# Mutational analysis of a minibinder against a gamma-butyrobetaine hydroxylase-like domain

The target is a gamma-butyrobetaine hydroxylase-like N-terminal domain-containing protein from Nitrosomonadaceae, possibly represented here by a single domain. The binder is an 87-residue minibinder. Every structure and binding outcome below is predicted by computation, not measured.

Target sequence: MQVKTISSNIPNGTLEILWNDGKRQLFTHAFLRTRCQCAHCKSYRLQGKATDVVSPQLRISGIHPAGMYGVQFIFNDGHDRGIYPWTYLRDLAP

Starting binder sequence: MALAKLIGPNFKLKIYREGDMLIFNIKSPNYIFLHISEPNENAKEFFKEIIKKIKKEINEGEEFEEEFEEFEEEFFEAFIKFLEKLQ

Folding the sequences together gives this model.
Amino acid sequence: MQVKTISSNIPNGTLEILWNDGKRQLFTHAFLRTRCQCAHCKSYRLQGKATDVVSPQLRISGIHPAGMYGVQFIFNDGHDRGIYPWTYLRDLAP
Amino acid sequence: MALAKLIGPNFKLKIYREGDMLIFNIKSPNYIFLHISEPNENAKEFFKEIIKKIKKEINEGEEFEEEFEEFEEEFFEAFIKFLEKLQ
């Protein structure tokens, strides 16, 4: 399915995805940070170093398409390497 | 080809083509939107809706209203020409 809209509420730290088939998903910015699939985050999880707990004040500061493949989220802690494929986002459950 | 506008330091609007679709990327103090639409009447409707939302947010701040009104008229005309080029 294709994404229609991503709506990020910065004060609340929440992000909604509306899909073309009418599915709606709601995530916190912090949750999305714990699910980053960049090489560094993957490596830390394989080493057992990653944590599922991040600051609840963490915010997404940018949202940029990665072609039609997925979306990049830029976080205000400086982390900007995470590309989230649409298929990955679709299957995520907070 | 892209349409990009800034309204003071706090509002950024970018509309561009990716494949057969239009991408709307909007950033304001309270929101970030990413919207994907076919380049048709639905895209025009979304453009009007997002401009209304931005105006409402600016009116709460009050400092950029005049700058925004000049921007709105010019940007809508540019958007219509952009859609015509995609046909």

The site comprises the target strands K4–N9 and S61–P65, adjoining loop residues including I10, P11, I60, G67 and M68, and nearby V71 and W86. The binder's fourth strand pairs with the first of these strands through backbone hydrogen bonds.

Each mutant is built on and compared with the incumbent, the best design so far, which is initially the starting design. Target residues are labelled as such, and all others belong to the binder.

## 1. K27→V

K27, in the third strand, hydrogen-bonds to the backbone of target S61. Within the binding region, K27→V has a neutral influence on predicted binding, and the incumbent stays.

Valine cannot make this bond and finds no lasting contact. Elsewhere, F33 gains target T5 and Y31 loses target N9. The lysine's bond appears dispensable, perhaps because water competes for it.

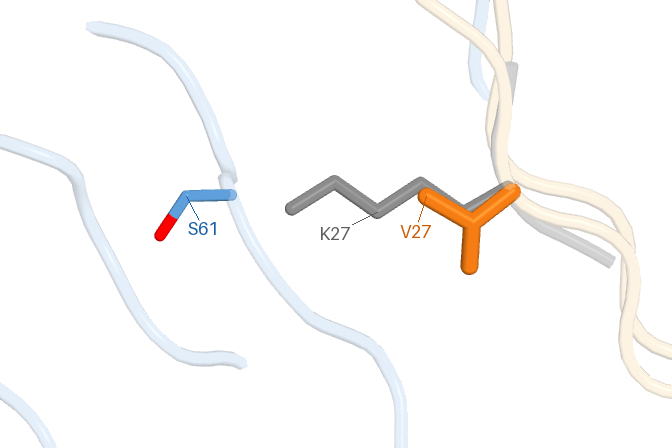
K27→V beside target S61, with the old side chain gray, the new one orange and target residues blue. Here and below, any dashes link polar atoms that lie close in one sampled model; the text goes by what most predictions agree on, which may be fewer bonds.

## 2. Y16→M, N25→T, Y31→L

Y16, in the second strand, rests against target P65. N25, in the third, hydrogen-bonds to the backbone of target I63, and Y31, in the fourth, lies against target N9. It seems that these mutations, placed in the incumbent, are unfavorable to predicted binding, so they are dropped.

M16 and T25 make no persistent contact, and L31 only grazes target S8 and I10. Neighbouring contacts also shift, with L34 losing target I6. Each mutation removes an interaction, so none can be singled out.

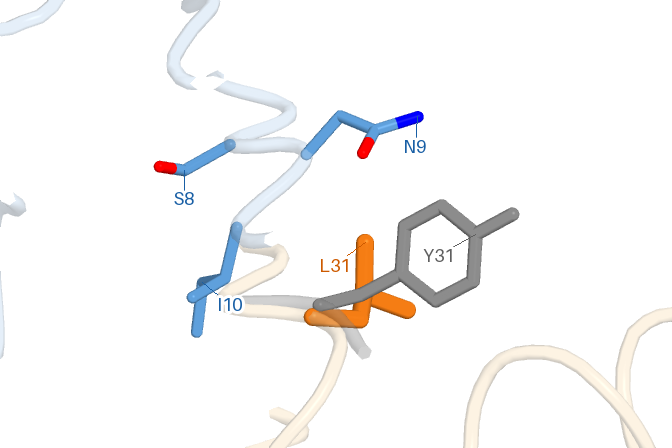
Y31→L with target S8, N9 and I10.

## 3. I32→K

I32, in the fourth strand, pairs its backbone with target S8 and sets its side chain among target I10, I60, S61 and I63. Carrying I32→K, the binder is predicted to be severely impaired relative to the incumbent, which is retained.

K32 keeps the pairing and still touches target I10 and S61, but loses target I60 and I63. It hydrogen-bonds to the backbone of target S61, while K27 ceases to. The likely cost is exchanging a branched hydrocarbon for a charged side chain in an isoleucine-lined patch, which the new bond does not repay.

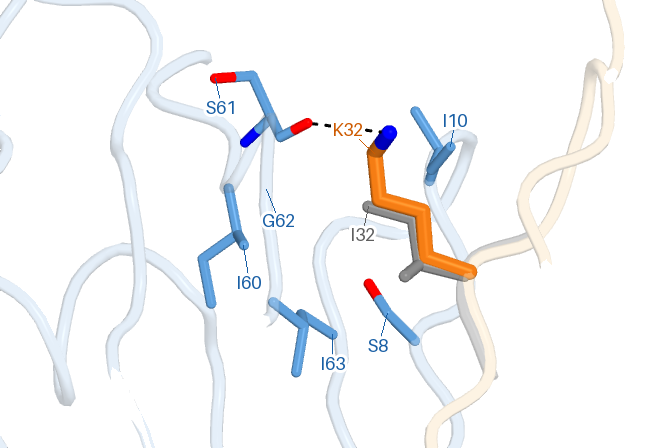
I32→K with target S8, I10, I60, S61, G62 and I63.

## 4. F11→A, L34→M, H35→F

F11, in the second strand, has no regular target contact. L34 pairs with the backbone of target I6 and nestles against target I6, I63 and P65. H35 lies along target K4 and hydrogen-bonds to its backbone and to target T5. Together, the mutations probably impair binding greatly, according to the prediction, and are discarded.

M34 keeps the leucine's contacts and adds target H64. F35 touches target K4 and T5 without hydrogen bonding, and I32 loses target I60 and S61. The missing polar bonds may matter, as may weaker support for the binder's fold from A11, but these effects are not separated.

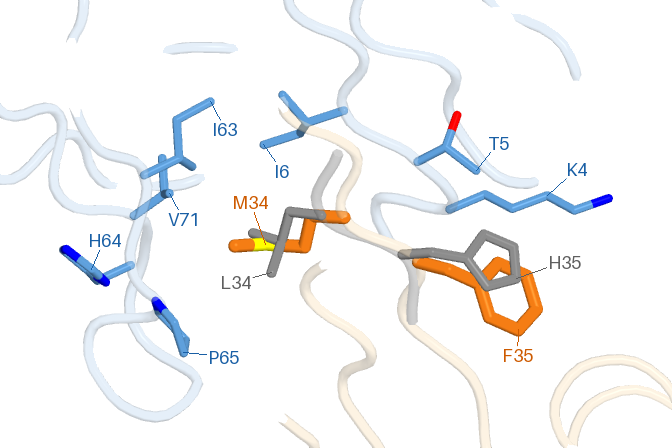
L34→M and H35→F with target K4, T5, I6, I63, H64, P65 and V71.

## 5. Y31→N

Y31 sits at the start of the pairing strand, against target N9. With the incumbent as the baseline, Y31→N lowers predicted affinity and is not kept.

N31 merely brushes target S8, N9 and I10. In this background, the small amide apparently cannot replace the broad surface of the ring.

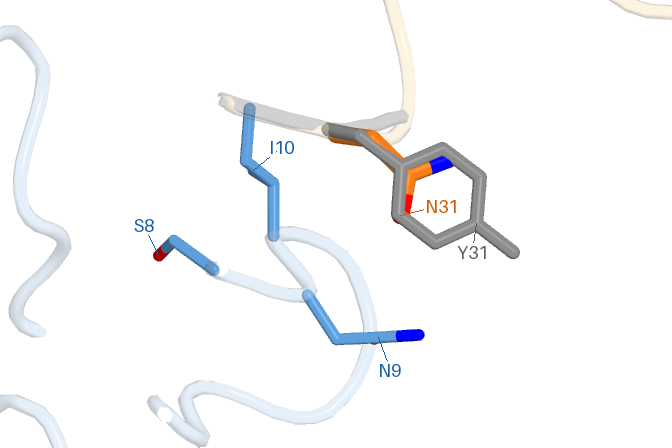
Y31→N with target S8, N9 and I10.

## 6. Y31→I

The same tyrosine, in contact with target N9, is exchanged for a branched aliphatic residue. The computed verdict on the Y31→I variant is an impaired binder, and the incumbent stands.

I31 has only marginal contact with target S8 and I10. F33 gains target T5, while H35 loses its hydrogen bond to that residue. Like leucine and asparagine, isoleucine does not engage target N9 firmly, which suggests that hydrophobicity alone is insufficient here.

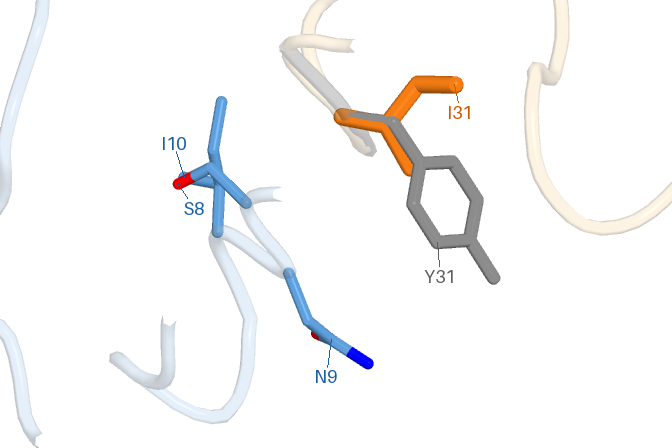
Y31→I with target S8, N9 and I10.

## 7. Y16→W, P29→A, L34→G

Y16 touches target P65, P29 in the loop before the fourth strand skims target I10, and L34 lies against target I6, I63 and P65. This combination within the binding region strongly disfavors predicted binding and is rejected.

The mutant cannot be placed reliably on the target, so its contacts are unknown. Glycine removes a hydrophobic side chain and tends to destabilize strands, making L34→G a plausible but unisolated cause.

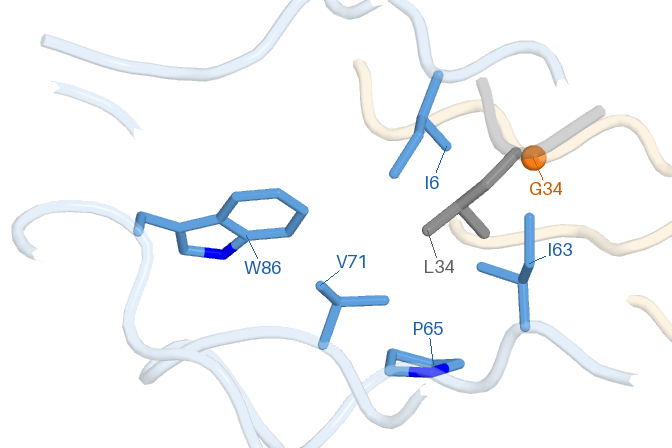
L34→G with target I6, I63, P65, V71 and W86.

## 8. Y16→N

Y16 leans against the ring of target P65. In the incumbent, Y16→N seems unfavorable to modelled binding, and it is not adopted.

N16, like M16 earlier, makes no sustained target contact. Aromatic rings stack well against proline, and losing that interaction may explain the decline.

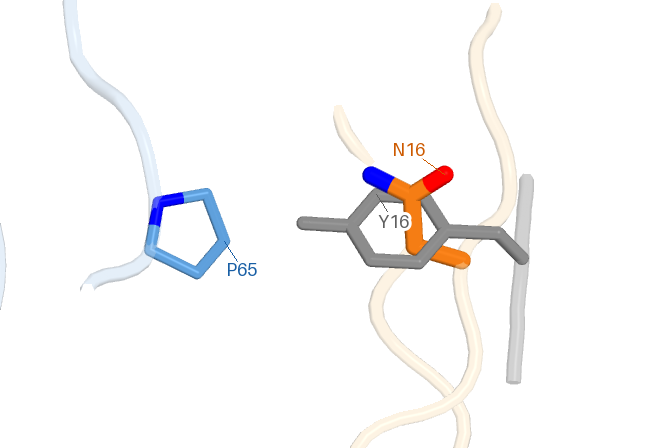
Y16→N with target P65.

## 9. N30→L

N30, in the loop entering the fourth strand, forms a backbone hydrogen bond with target I10 and touches target P11. Carrying N30→L, the binder is expected to bind far more weakly than the incumbent, which remains.

No dependable binding mode emerges. Leucine has the same backbone bonding groups, so the cause may be conformational: asparagine readily adopts turn geometries that are costly for leucine, and this turn leads directly into the pairing strand.

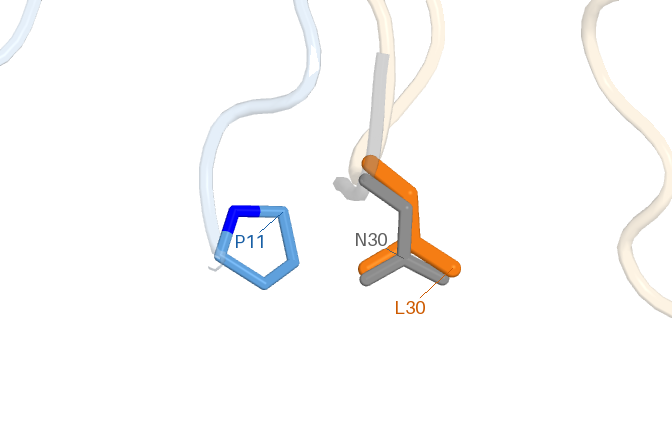
N30→L with target P11.

## 10. P29→Y, I32→M, I36→V

P29 lightly touches target I10. I32 pairs with target S8 and contacts target I10, I60, S61 and I63, while I36 closes the strand with a backbone bond to target K4. These mutations probably impair binding severely, as computed, and none is carried forward.

The modelled placement is too uncertain to assign contacts. Removing proline could loosen the loop, and flexible methionine could fit the hydrophobic patch less well, but neither is tested alone.

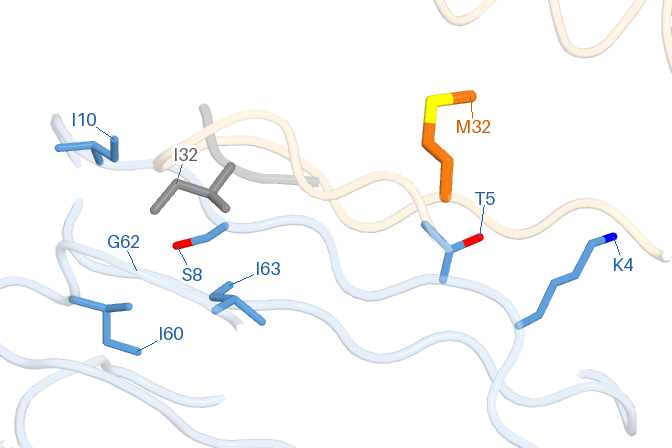
I32→M, with the mutant laid onto the incumbent's pose, near target S8, I10, I60, G62 and I63.

## 11. K27→R, Y31→F, L34→R

K27 bonds to the backbone of target S61, Y31 touches target N9, and L34 sits among target I6, I63 and P65. Against the incumbent baseline, the combination sharply lowers predicted affinity and is set aside.

Again, no trustworthy complex is obtained. K27→R and Y31→F are conservative, whereas L34→R directs a charge into hydrophobic surroundings. It is the likeliest cause on chemical grounds, although it is not isolated.

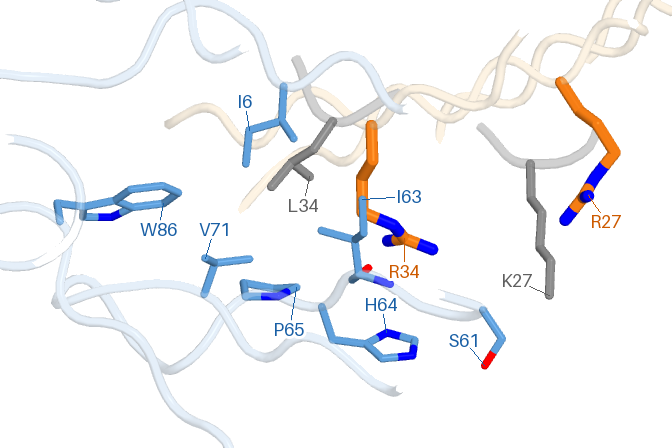
L34→R and K27→R with target I6, S61, I63, H64, P65, V71 and W86.

## 12. K27→Y, Y31→N, I36→V

K27 bonds to the backbone of target S61, Y31 rests on target N9, and I36 pairs with target K4. The computed verdict on this variant is an improved binder, and it becomes the incumbent with all three mutations.

Y27 lies over target G62 and hydrogen-bonds to the backbone of target I63. N31 only skims target S8, N9 and I10, and V36 preserves the pairing. Glycine leaves room for a ring to approach the backbone, so Y27 is a plausible source of the gain, especially as Y31→N alone is unfavorable. The individual contributions nevertheless remain unresolved.

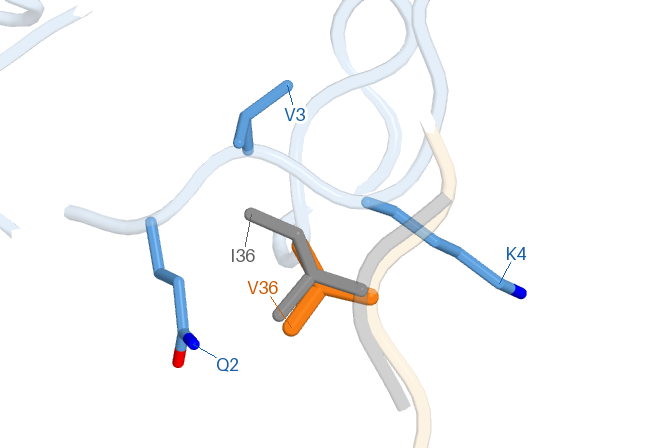
I36→V with target Q2, V3 and K4.

## 13. I26→V, Y27→K, L34→M

I26, in the third strand, has no stable target contact. Y27 engages target G62 and I63, and L34 touches target I6, I63 and P65. Within the binding region, these mutations disfavor predicted binding, so the incumbent is unchanged.

V26 stays out of contact, and K27 returns to the backbone of target S61. M34 keeps its pairing and target P65, but trades side-chain contact with target I6 and I63 for target W86. I32 loses target I60. The result fits a useful role for Y27, but altered packing at position 34 could also explain it.

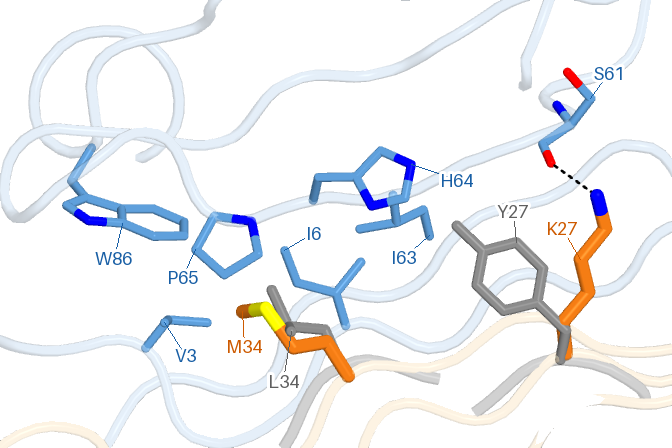
L34→M and Y27→K with target I6, S61, I63, H64, P65 and W86.

## 14. F33→Y

F33, midway along the pairing strand, lies against target S7. Placed in the incumbent, F33→Y seems favorable to predicted binding, and this mutant becomes the new incumbent.

Y33 retains the contact with target S7. N31 now hydrogen-bonds to target N9, while I32 loses target I10. The added hydroxyl has no identified target partner, so the benefit may be indirect, through a small strand adjustment or a better match to the polar surroundings.

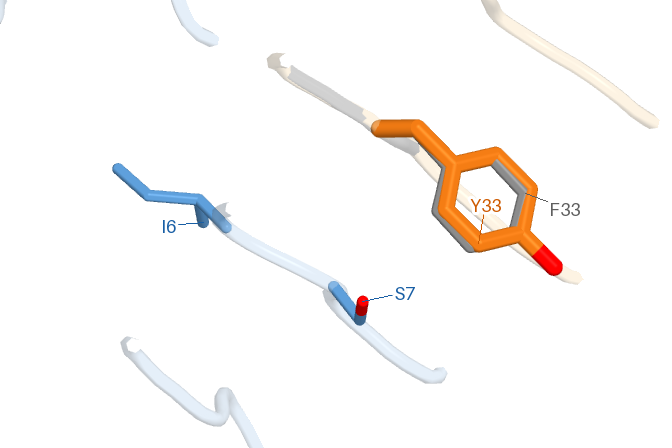
F33→Y with target I6 and S7.

## 15. Y33→E

Y33 covers target S7 with its ring. Carrying Y33→E, the binder is greatly impaired in predicted binding relative to the incumbent, and the tyrosine stays.

E33 scarcely reaches target I6 and S7. The hydrogen bonds from N25 to target I63 and from N31 to target N9 disappear, as does the side-chain contact of L34 with target I6. Y16 and I23 gain target P65, and I32 regains target I10. Comparison with phenylalanine and tyrosine suggests that this position needs an aromatic surface, which a carboxylate cannot supply.

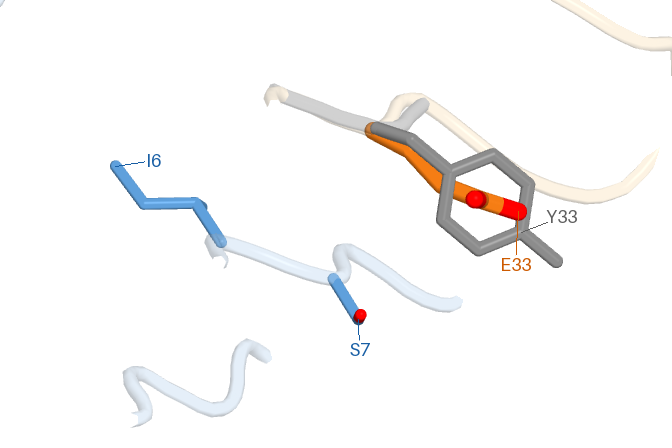
Y33→E with target I6 and S7.

## 16. K14→E

K14, in the second strand, makes no consistent target contact. The charge reversal K14→E probably impairs binding, as modelled, and is not retained.

E14 also stays clear of the target. Y16 and I23 gain target P65, while the L34 side chain loses target I6. An electrostatic or structural effect is possible, but the contacts give no clear explanation.

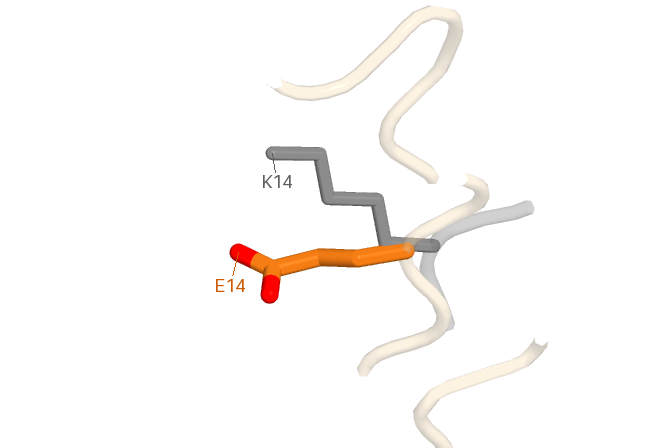
K14→E, with no target residue close enough to be drawn.

## 17. N40→K, E66→R, K81→R

N40 lies in a loop, and E66 and K81 in the second helix, all without lasting target contact. With the incumbent as the baseline, these mutations lower predicted affinity and are dropped.

The new residues make no lasting contact either. Y16 and I23 gain target P65 and M21 gains target Q2, while N25 loses its bond to target I63 and the L34 side chain loses target I6. How the mutations cause these shifts is unclear.

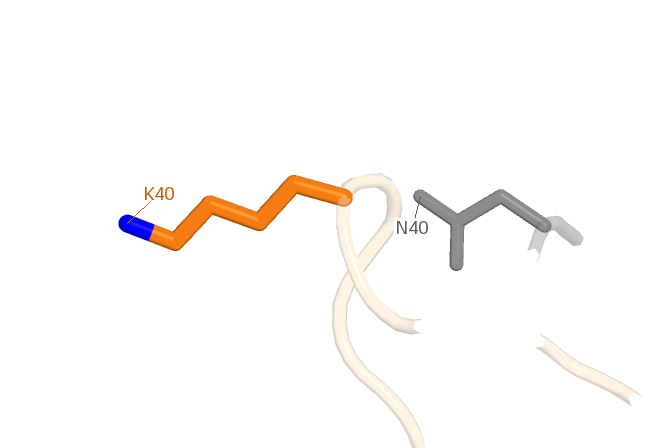
N40→K, with the old binder laid onto the new pose and no target residue close enough to be drawn.

## 18. E84→K

E84, in the second helix, does not steadily touch the target. The computed verdict on the E84→K variant is an impaired binder, and the incumbent holds.

K84 gains no contact. Once more, Y16 and I23 meet target P65 as the L34 side chain leaves target I6, a shift with no evident link to the mutation. Both added negative and added positive charge fare worse, so net charge offers no simple explanation.

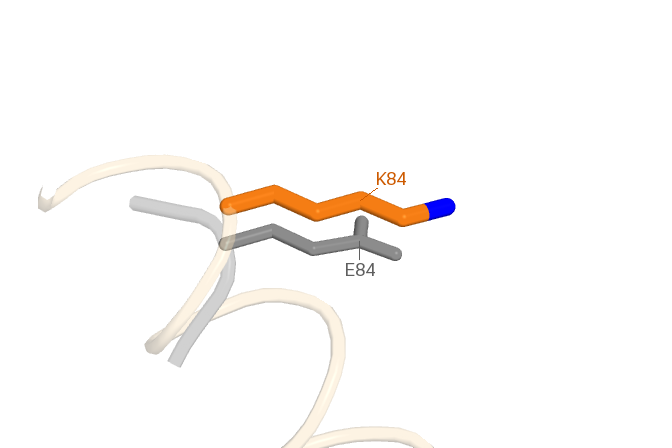
E84→K, with no target residue close enough to be drawn.

## Final design and requirements of the target

The best design is mutant 14, which carries K27→Y, Y31→N, F33→Y and I36→V. It is predicted to bind far better than the starting design, and its interface is modelled with confidence.

Final binder sequence: MALAKLIGPNFKLKIYREGDMLIFNIYSPNNIYLHVSEPNENAKEFFKEIIKKIKKEINEGEEFEEEFEEFEEEFFEAFIKFLEKLQ

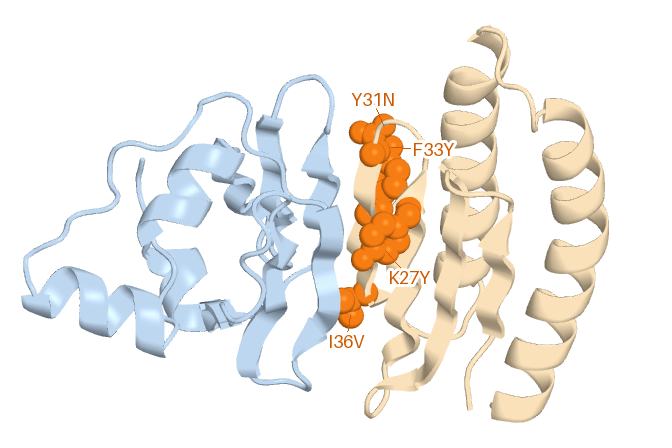
The final complex, with the target pale blue, the binder pale orange and side chains that differ from the start as orange spheres.

The predictions favor an intact backbone pairing of N30, I32, L34 and V36 with target I10, S8, I6 and K4, respectively. Position 30 prefers asparagine to leucine, probably for its turn geometry. Positions 32 and 34 appear best served by branched hydrophobic side chains, with I32 against target I60 and I63, and L34 against target I6, I63 and P65.

On the strand's other face, the predictions favor an aromatic residue over target S7, with tyrosine the best tested at position 33. H35 supplies hydrogen bonds to target K4 and T5. Position 31 depends on context: tyrosine fares best in the starting design, while asparagine bonds to target N9 in the final one.

Beside the paired strand, the favored design has Y27 over target G62, both Y27 and N25 bonded to the backbone of target I63, and E18 against target G67 and M68. Tyrosine is preferred to asparagine at position 16, although its contact with target P65 does not persist in the final model.

The predictions argue against lysine at position 32, glutamate at 33 and, on the evidence of combined mutants only, glycine, arginine or methionine at 34. They also discourage the charge changes tested outside the interface, none of which improves modelled binding.